The antibody Fv covers a mixed surface on its target, a BPSL0067 family protein from Polyangiaceae: strands bearing hydrophobic, polar and charged side chains, next to an acidic patch formed by a helix and a loop. Every structure and binding effect here comes from computation, and none from measurement.

Target: MAYIARTPEVHEGKWVGESKECVAFVKHAAHAPWTRAWKKGERVVGNLSIQAGTAIACGWDAHGNYPSNPTGNHAAIYIGQVGDQIEVWDQSRDMPVARRTKFHKEDRAYHVIE

Starting Fv: VH: QVQLQESGPGLVKPSETLSLTCTVSGFSISIYAVHWVRQAPGKGLEWLGVIYSSGHANYNTPFTSRLTISVDTSKNQFSLKLSSVTAADTAVYYCARDFFLSFDHWGQGTLVTVSS VL: EIVLTQSPDFQSVTPKEKVTITCRASQSVDISLHWYQQKPDQSPKLLIKTASTLVSGIPSRFSGSGSGTDFTLTINSLEAEDAATYYCQQSFTTPTTFGQGTKLEIK

Numbering runs sequentially along each chain and follows no antibody scheme. Binder residues are marked heavy or light, and unmarked residues are the target's. Each step begins from the incumbent, the best design so far.

We begin with heavy F100W/L101Y and light T50N. Heavy F100 lies against G80, Q81, V82 and E87, heavy L101 rests on R99, and light T50 hydrogen-bonds to Q85. Swapping these in is predicted to give a stronger binder, which becomes the incumbent. The tryptophan leaves G80 but adds Q85, I86 and T101, the tyrosine keeps R99 and hydrogen-bonds to E12, and the asparagine retains the Q85 bond. Heavy Y52 and heavy N58 also gain contacts with E12, and light F92 with R100, while heavy F99 releases V82 and light T53 releases Q85. Engaging E12 plausibly helps, though no single replacement can take the credit.

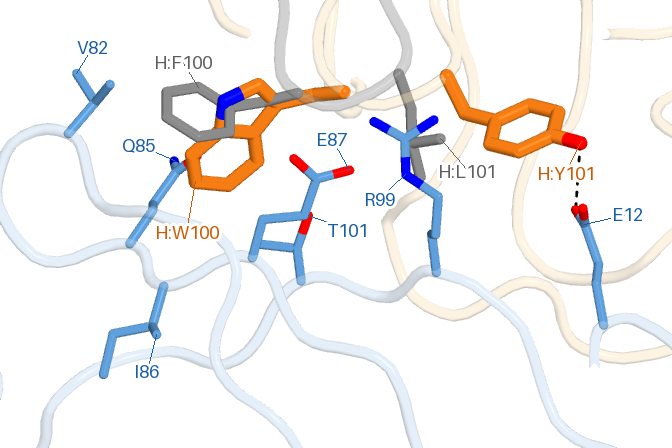
Heavy F100W/L101Y near E12, V82, E87 and R99, with old side chains gray, new ones orange and target residues blue. Here and below, any dashes link polar atoms that lie close in one sampled model; the text counts only contacts that most of the models share.

Heavy N58D changes an amide that touches and hydrogen-bonds to E12. Against the incumbent, its predicted binding is judged far worse. No reliable pose emerges, probably because a hydrogen-bond donor has become a negative charge beside a glutamate.

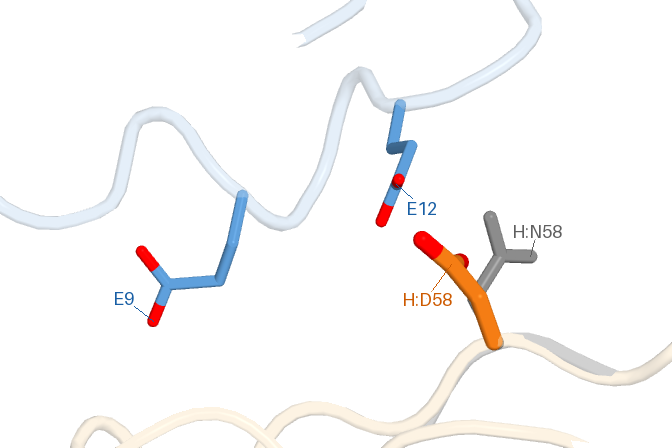
Heavy N58D overlaid on the incumbent's pose, beside E9 and E12.

Light N50S shortens a side chain that hydrogen-bonds to Q85. The modelled interaction is greatly weakened, and the Fv's placement becomes uncertain. Serine may hold Q85 less well, although the similarly short threonine made that bond, so reach alone is no explanation.

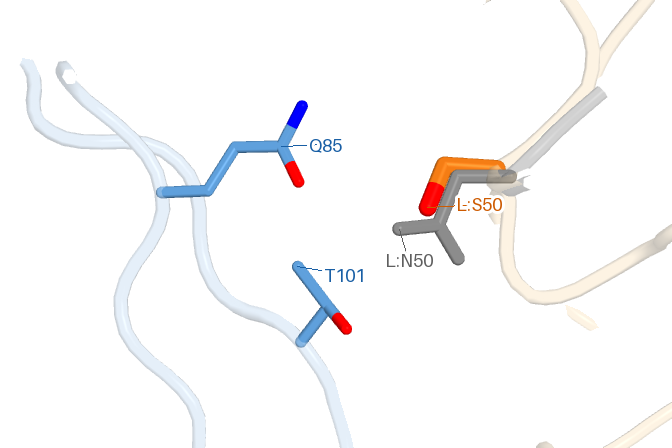
Light N50S with Q85 and T101.

Heavy Y52H/W100R/Y101R replaces three aromatics. Heavy Y52 lies on E9 and W89, heavy Y101 lies on R99, both bond to E12, and heavy W100 covers the patch around V82. If these replacements are made, the Fv is expected to bind far worse. There is no convincing complex to inspect, but lost ring packing and new positive charges near R99 are both suspects.

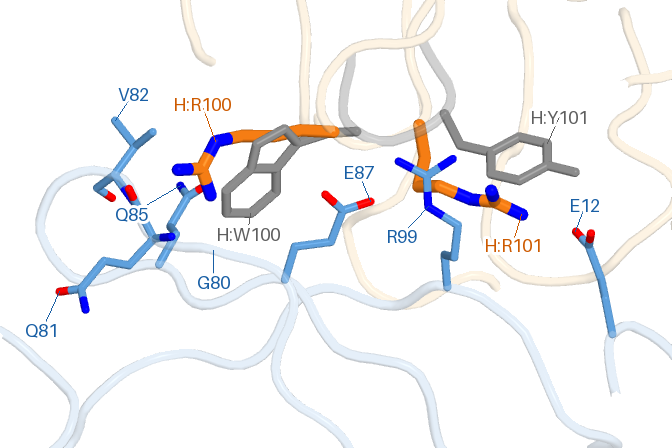
Heavy W100R/Y101R overlaid on the incumbent's pose, with E12, V82, E87 and R99.

Heavy Y52F removes the hydroxyl that bonds to E12 and keeps the ring that meets E9 and W89. This swap leaves a much weaker predicted binder, with no settled pose. Since only the hydroxyl differs, its hydrogen bond appears to matter greatly.

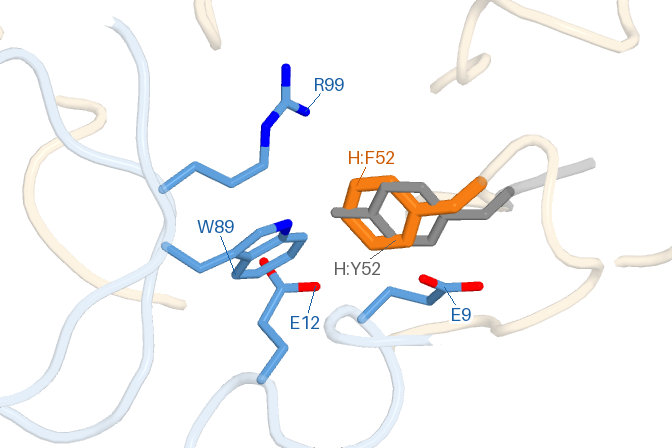
Heavy Y52F overlaid on the incumbent's pose, among E9, E12, W89 and R99.

The next step, heavy H56F/W100L, alters the histidine on E9 and V10 and the tryptophan spanning the strands from Q81 to E87 and across to T101. Computed binding is judged far poorer than the incumbent's. The phenylalanine keeps the histidine's partners, but the pose shifts and leucine meets E87, R99 and R100. Heavy Y101 gains A98 and a bond to the R99 backbone, while heavy N58 loses its packing against E12, light I31 leaves F103, and light F92 loses its backbone bond to R100. Leucine may be too small to cover the V82 patch.

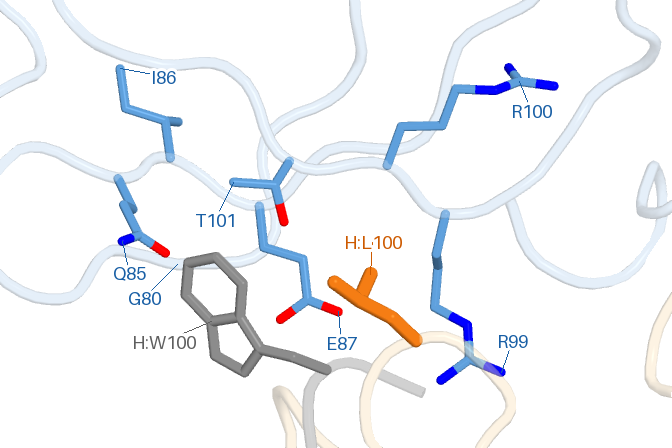
Heavy W100L with Q85, E87, R99 and R100.

Heavy H56F/W100N/Y101L changes those same two residues and the tyrosine touching E12 and R99. In this variant the predicted interaction is severely weakened, and no dependable pose remains. Losing both a broad ring and a donor to E12 is a likely cause, though the effects cannot be separated.

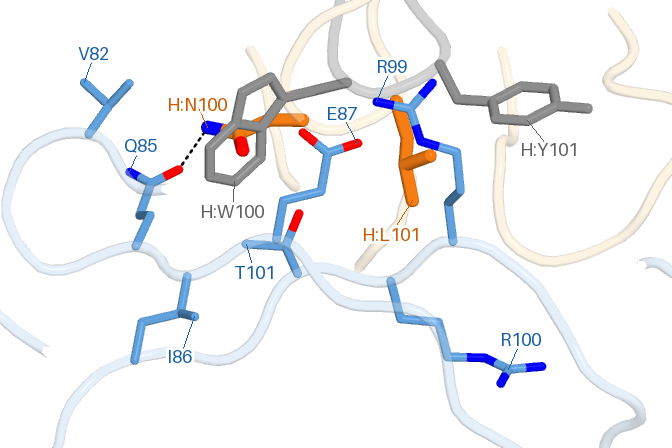
Heavy W100N/Y101L near V82, E87, R99 and T101.

Light F92R replaces a ring lying against M95 and R100, at a position that also makes a backbone hydrogen bond with R100. With it, the Fv is expected to bind far less well, and it cannot be placed with confidence. Arginine presumably suits the methionine poorly and is repelled by R100.

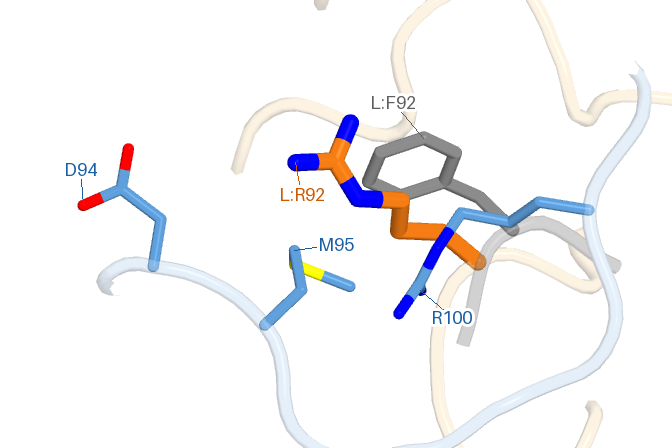
Light F92R beside D94, M95 and R100.

Heavy H56M/Y101D alters the histidine over E9 and V10 and the tyrosine between E12 and R99. Bringing in the pair makes a far weaker binder in the prediction, without a trustworthy pose. Aspartate near E12 is the more obvious liability, but the methionine may contribute.

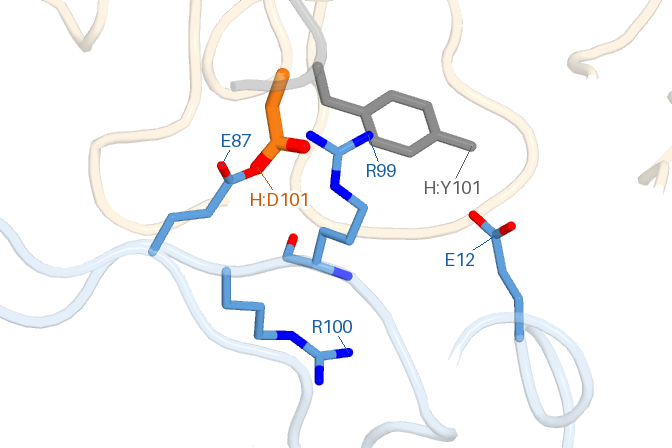
Heavy Y101D overlaid on the incumbent's pose, with E12, E87 and R99.

Light F92P returns to the phenylalanine on M95 and R100. Set against the incumbent, its modelled binding is far worse, and the complex is unresolved. Proline removes the aromatic surface and restricts the backbone, which could also disturb the bond to R100.

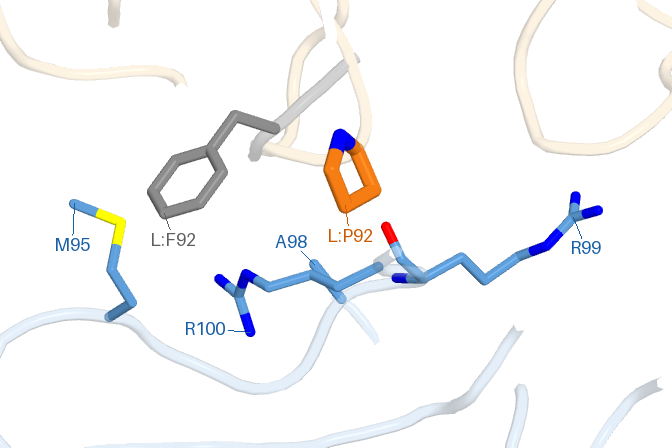
Light F92P overlaid on the incumbent's pose, near M95 and R100.

In heavy H56Y/F99N/W100L, the outgoing histidine touches E9 and V10, the phenylalanine has no steady partner, and the tryptophan covers the V82 patch. The computed interaction is sharply weakened. Tyrosine keeps E9 and V10, asparagine finds no lasting contact, and leucine holds only E87. The pose shifts, with heavy Y101 bonding to R99, and the same contacts to E12, F103 and R100 disappear as with heavy H56F/W100L. That repetition points to the shared leucine, without isolating it.

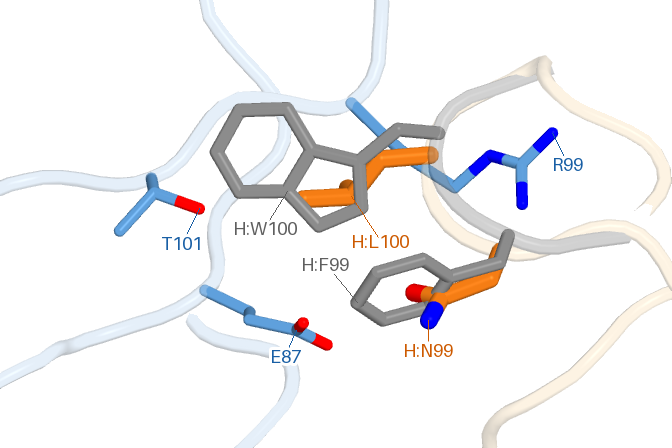
Heavy F99N/W100L near E87, R99 and T101, with the incumbent overlaid on the variant's pose.

Heavy W100F with light I31L changes the tryptophan on the strands and the isoleucine against F103. With both made, the Fv is predicted to bind better, and this becomes the incumbent. Phenylalanine keeps all the tryptophan's partners except I86, and leucine stays on F103. Heavy F99 regains V82, light K49 bonds to Q85, and light N50 touches T101. The smaller ring may let its neighbours settle closer, but the gain could equally come from the leucine.

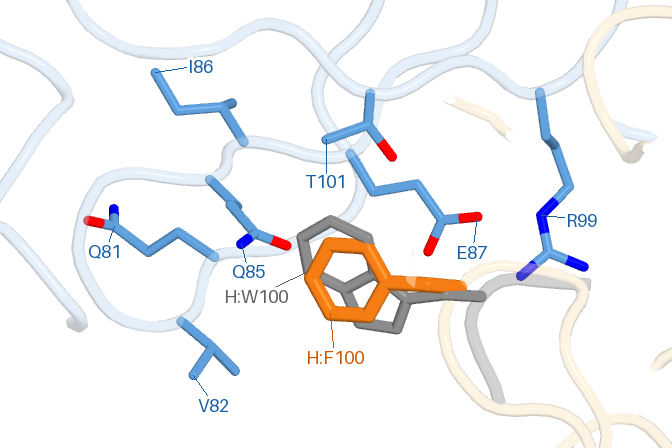
Heavy W100F among Q81, V82, Q85, I86, E87 and T101.

Heavy A33I enlarges a CDR-H1 residue with no steady target contact. Swapping it in yields a stronger predicted binder, and it is carried forward. The isoleucine only grazes R99, which hardly explains the gain; it may help support the neighbouring loops.

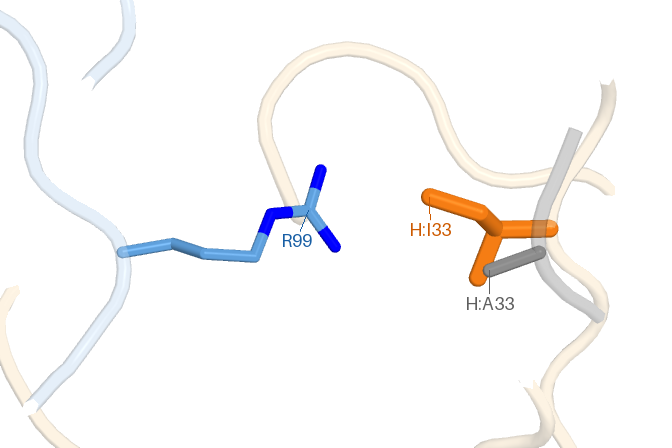
Heavy A33I beside R99.

Heavy Y52R replaces the tyrosine that now rests on E9, W89 and R99 while bonding to E12. Its computed binding is judged far below the incumbent's, and no clear pose is found. The glutamates might welcome arginine, but it gives up the ring and probably sits too near R99.

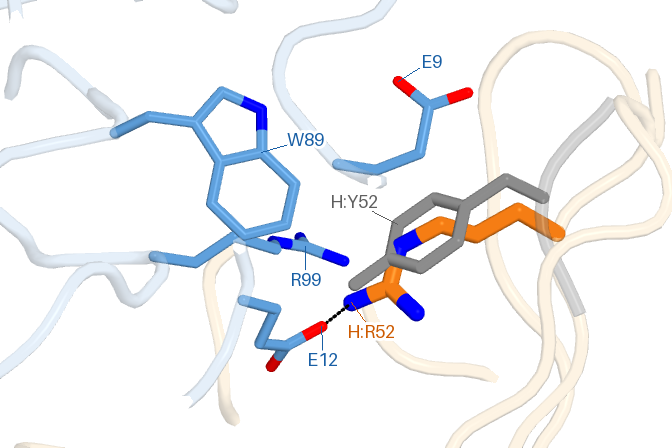
Heavy Y52R with E9, E12, W89 and R99.

Heavy S54F/F100H/Y101F changes the serine bonded to E9, the ring on the V82 patch and the tyrosine bonded to E12. Here the modelled interaction is much weakened. Heavy F54 has no steady contact, heavy H100 bonds to E87 but covers only that residue and V82, and heavy F101 lies on E87, R99 and R100. Heavy F99 also loses V82. The new bond apparently cannot repay the reduced coverage and the lost bonds to E9 and E12.

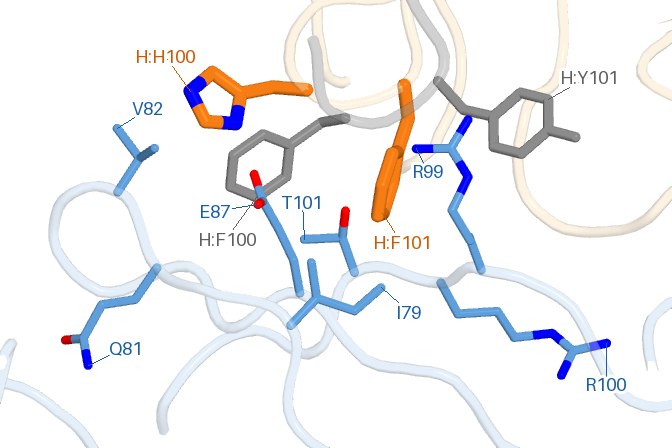
Heavy F100H/Y101F near V82, E87, R99 and R100.

Light T94D alters another residue that touches and hydrogen-bonds to E12. If it is made, binding is expected to be far worse. The Fv finds no reliable placement, and as with heavy N58D, repulsion between carboxylates is the natural reading.

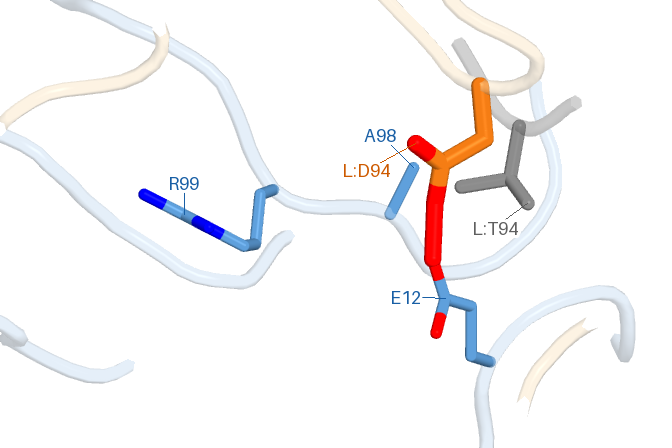
Light T94D with E12, A98 and R99.

Heavy Y101D, now alone, replaces the tyrosine that bonds to E12 and lies on R99. The swap leaves a much weaker predicted binder with an uncertain pose. Any attraction to R99 seems outweighed by losing the ring and its hydroxyl and adding an acid near E12 and E87.

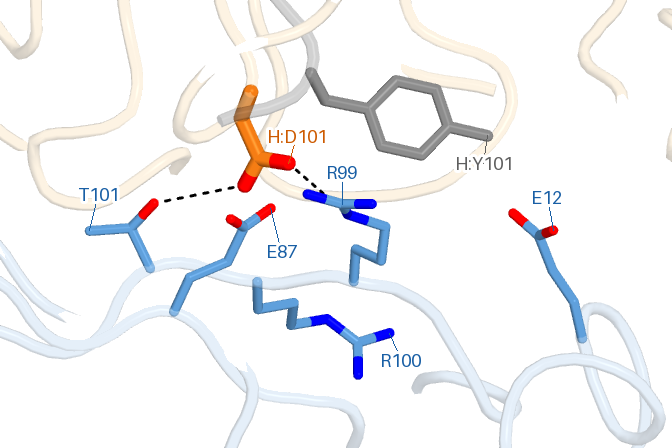
Heavy Y101D among E12, E87, R99 and R100.

Heavy Y52R with light S91Q changes the tyrosine on E9, E12, W89 and R99, and a serine that just brushes R99. Compared with the incumbent, predicted binding is judged far worse, with no credible pose. The arginine alone was already enough for this, so we learn only that the glutamine does not rescue it.

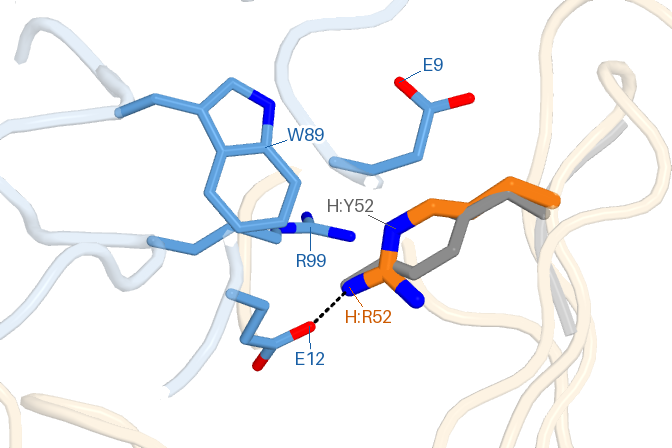
Heavy Y52R beside E9, E12, W89 and R99.

The best design of the series carries heavy A33I/L101Y and light I31L/T50N, with heavy position 100 back at phenylalanine. It is predicted to bind far better than the start, through a confidently modelled interface.

Its sequence: VH: QVQLQESGPGLVKPSETLSLTCTVSGFSISIYIVHWVRQAPGKGLEWLGVIYSSGHANYNTPFTSRLTISVDTSKNQFSLKLSSVTAADTAVYYCARDFFYSFDHWGQGTLVTVSS VL: EIVLTQSPDFQSVTPKEKVTITCRASQSVDLSLHWYQQKPDQSPKLLIKNASTLVSGIPSRFSGSGSGTDFTLTINSLEAEDAATYYCQQSFTTPTTFGQGTKLEIK

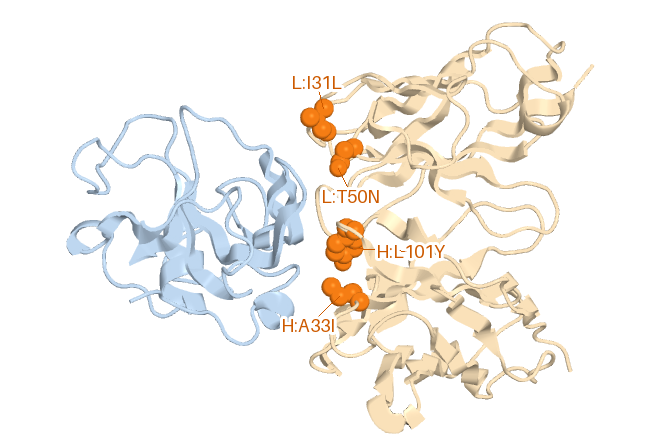
The whole complex, with the target pale blue, the binder pale orange and side chains that differ from the start as orange spheres.

The predictions favor a binder that surrounds E12 with neutral hydrogen-bond donors: heavy Y52, heavy N58, heavy Y101 and light T94. Nearby, heavy S54 bonds to E9, heavy H56 covers E9 and V10, and heavy D98 forms a salt bridge with R99, though none of these three is varied alone. Aromatic rings are favored at heavy 100, over the V82 patch, and at light 92, against M95 and R100. Light 50 does better with asparagine than serine beside Q85, heavy 33 does better with isoleucine than alanine, and leucine at light 31 suits F103. The predictions argue against acids facing E12, arginine in place of the interface aromatics, removal of the tyrosine hydroxyls, small side chains at heavy 100 and proline at light 92.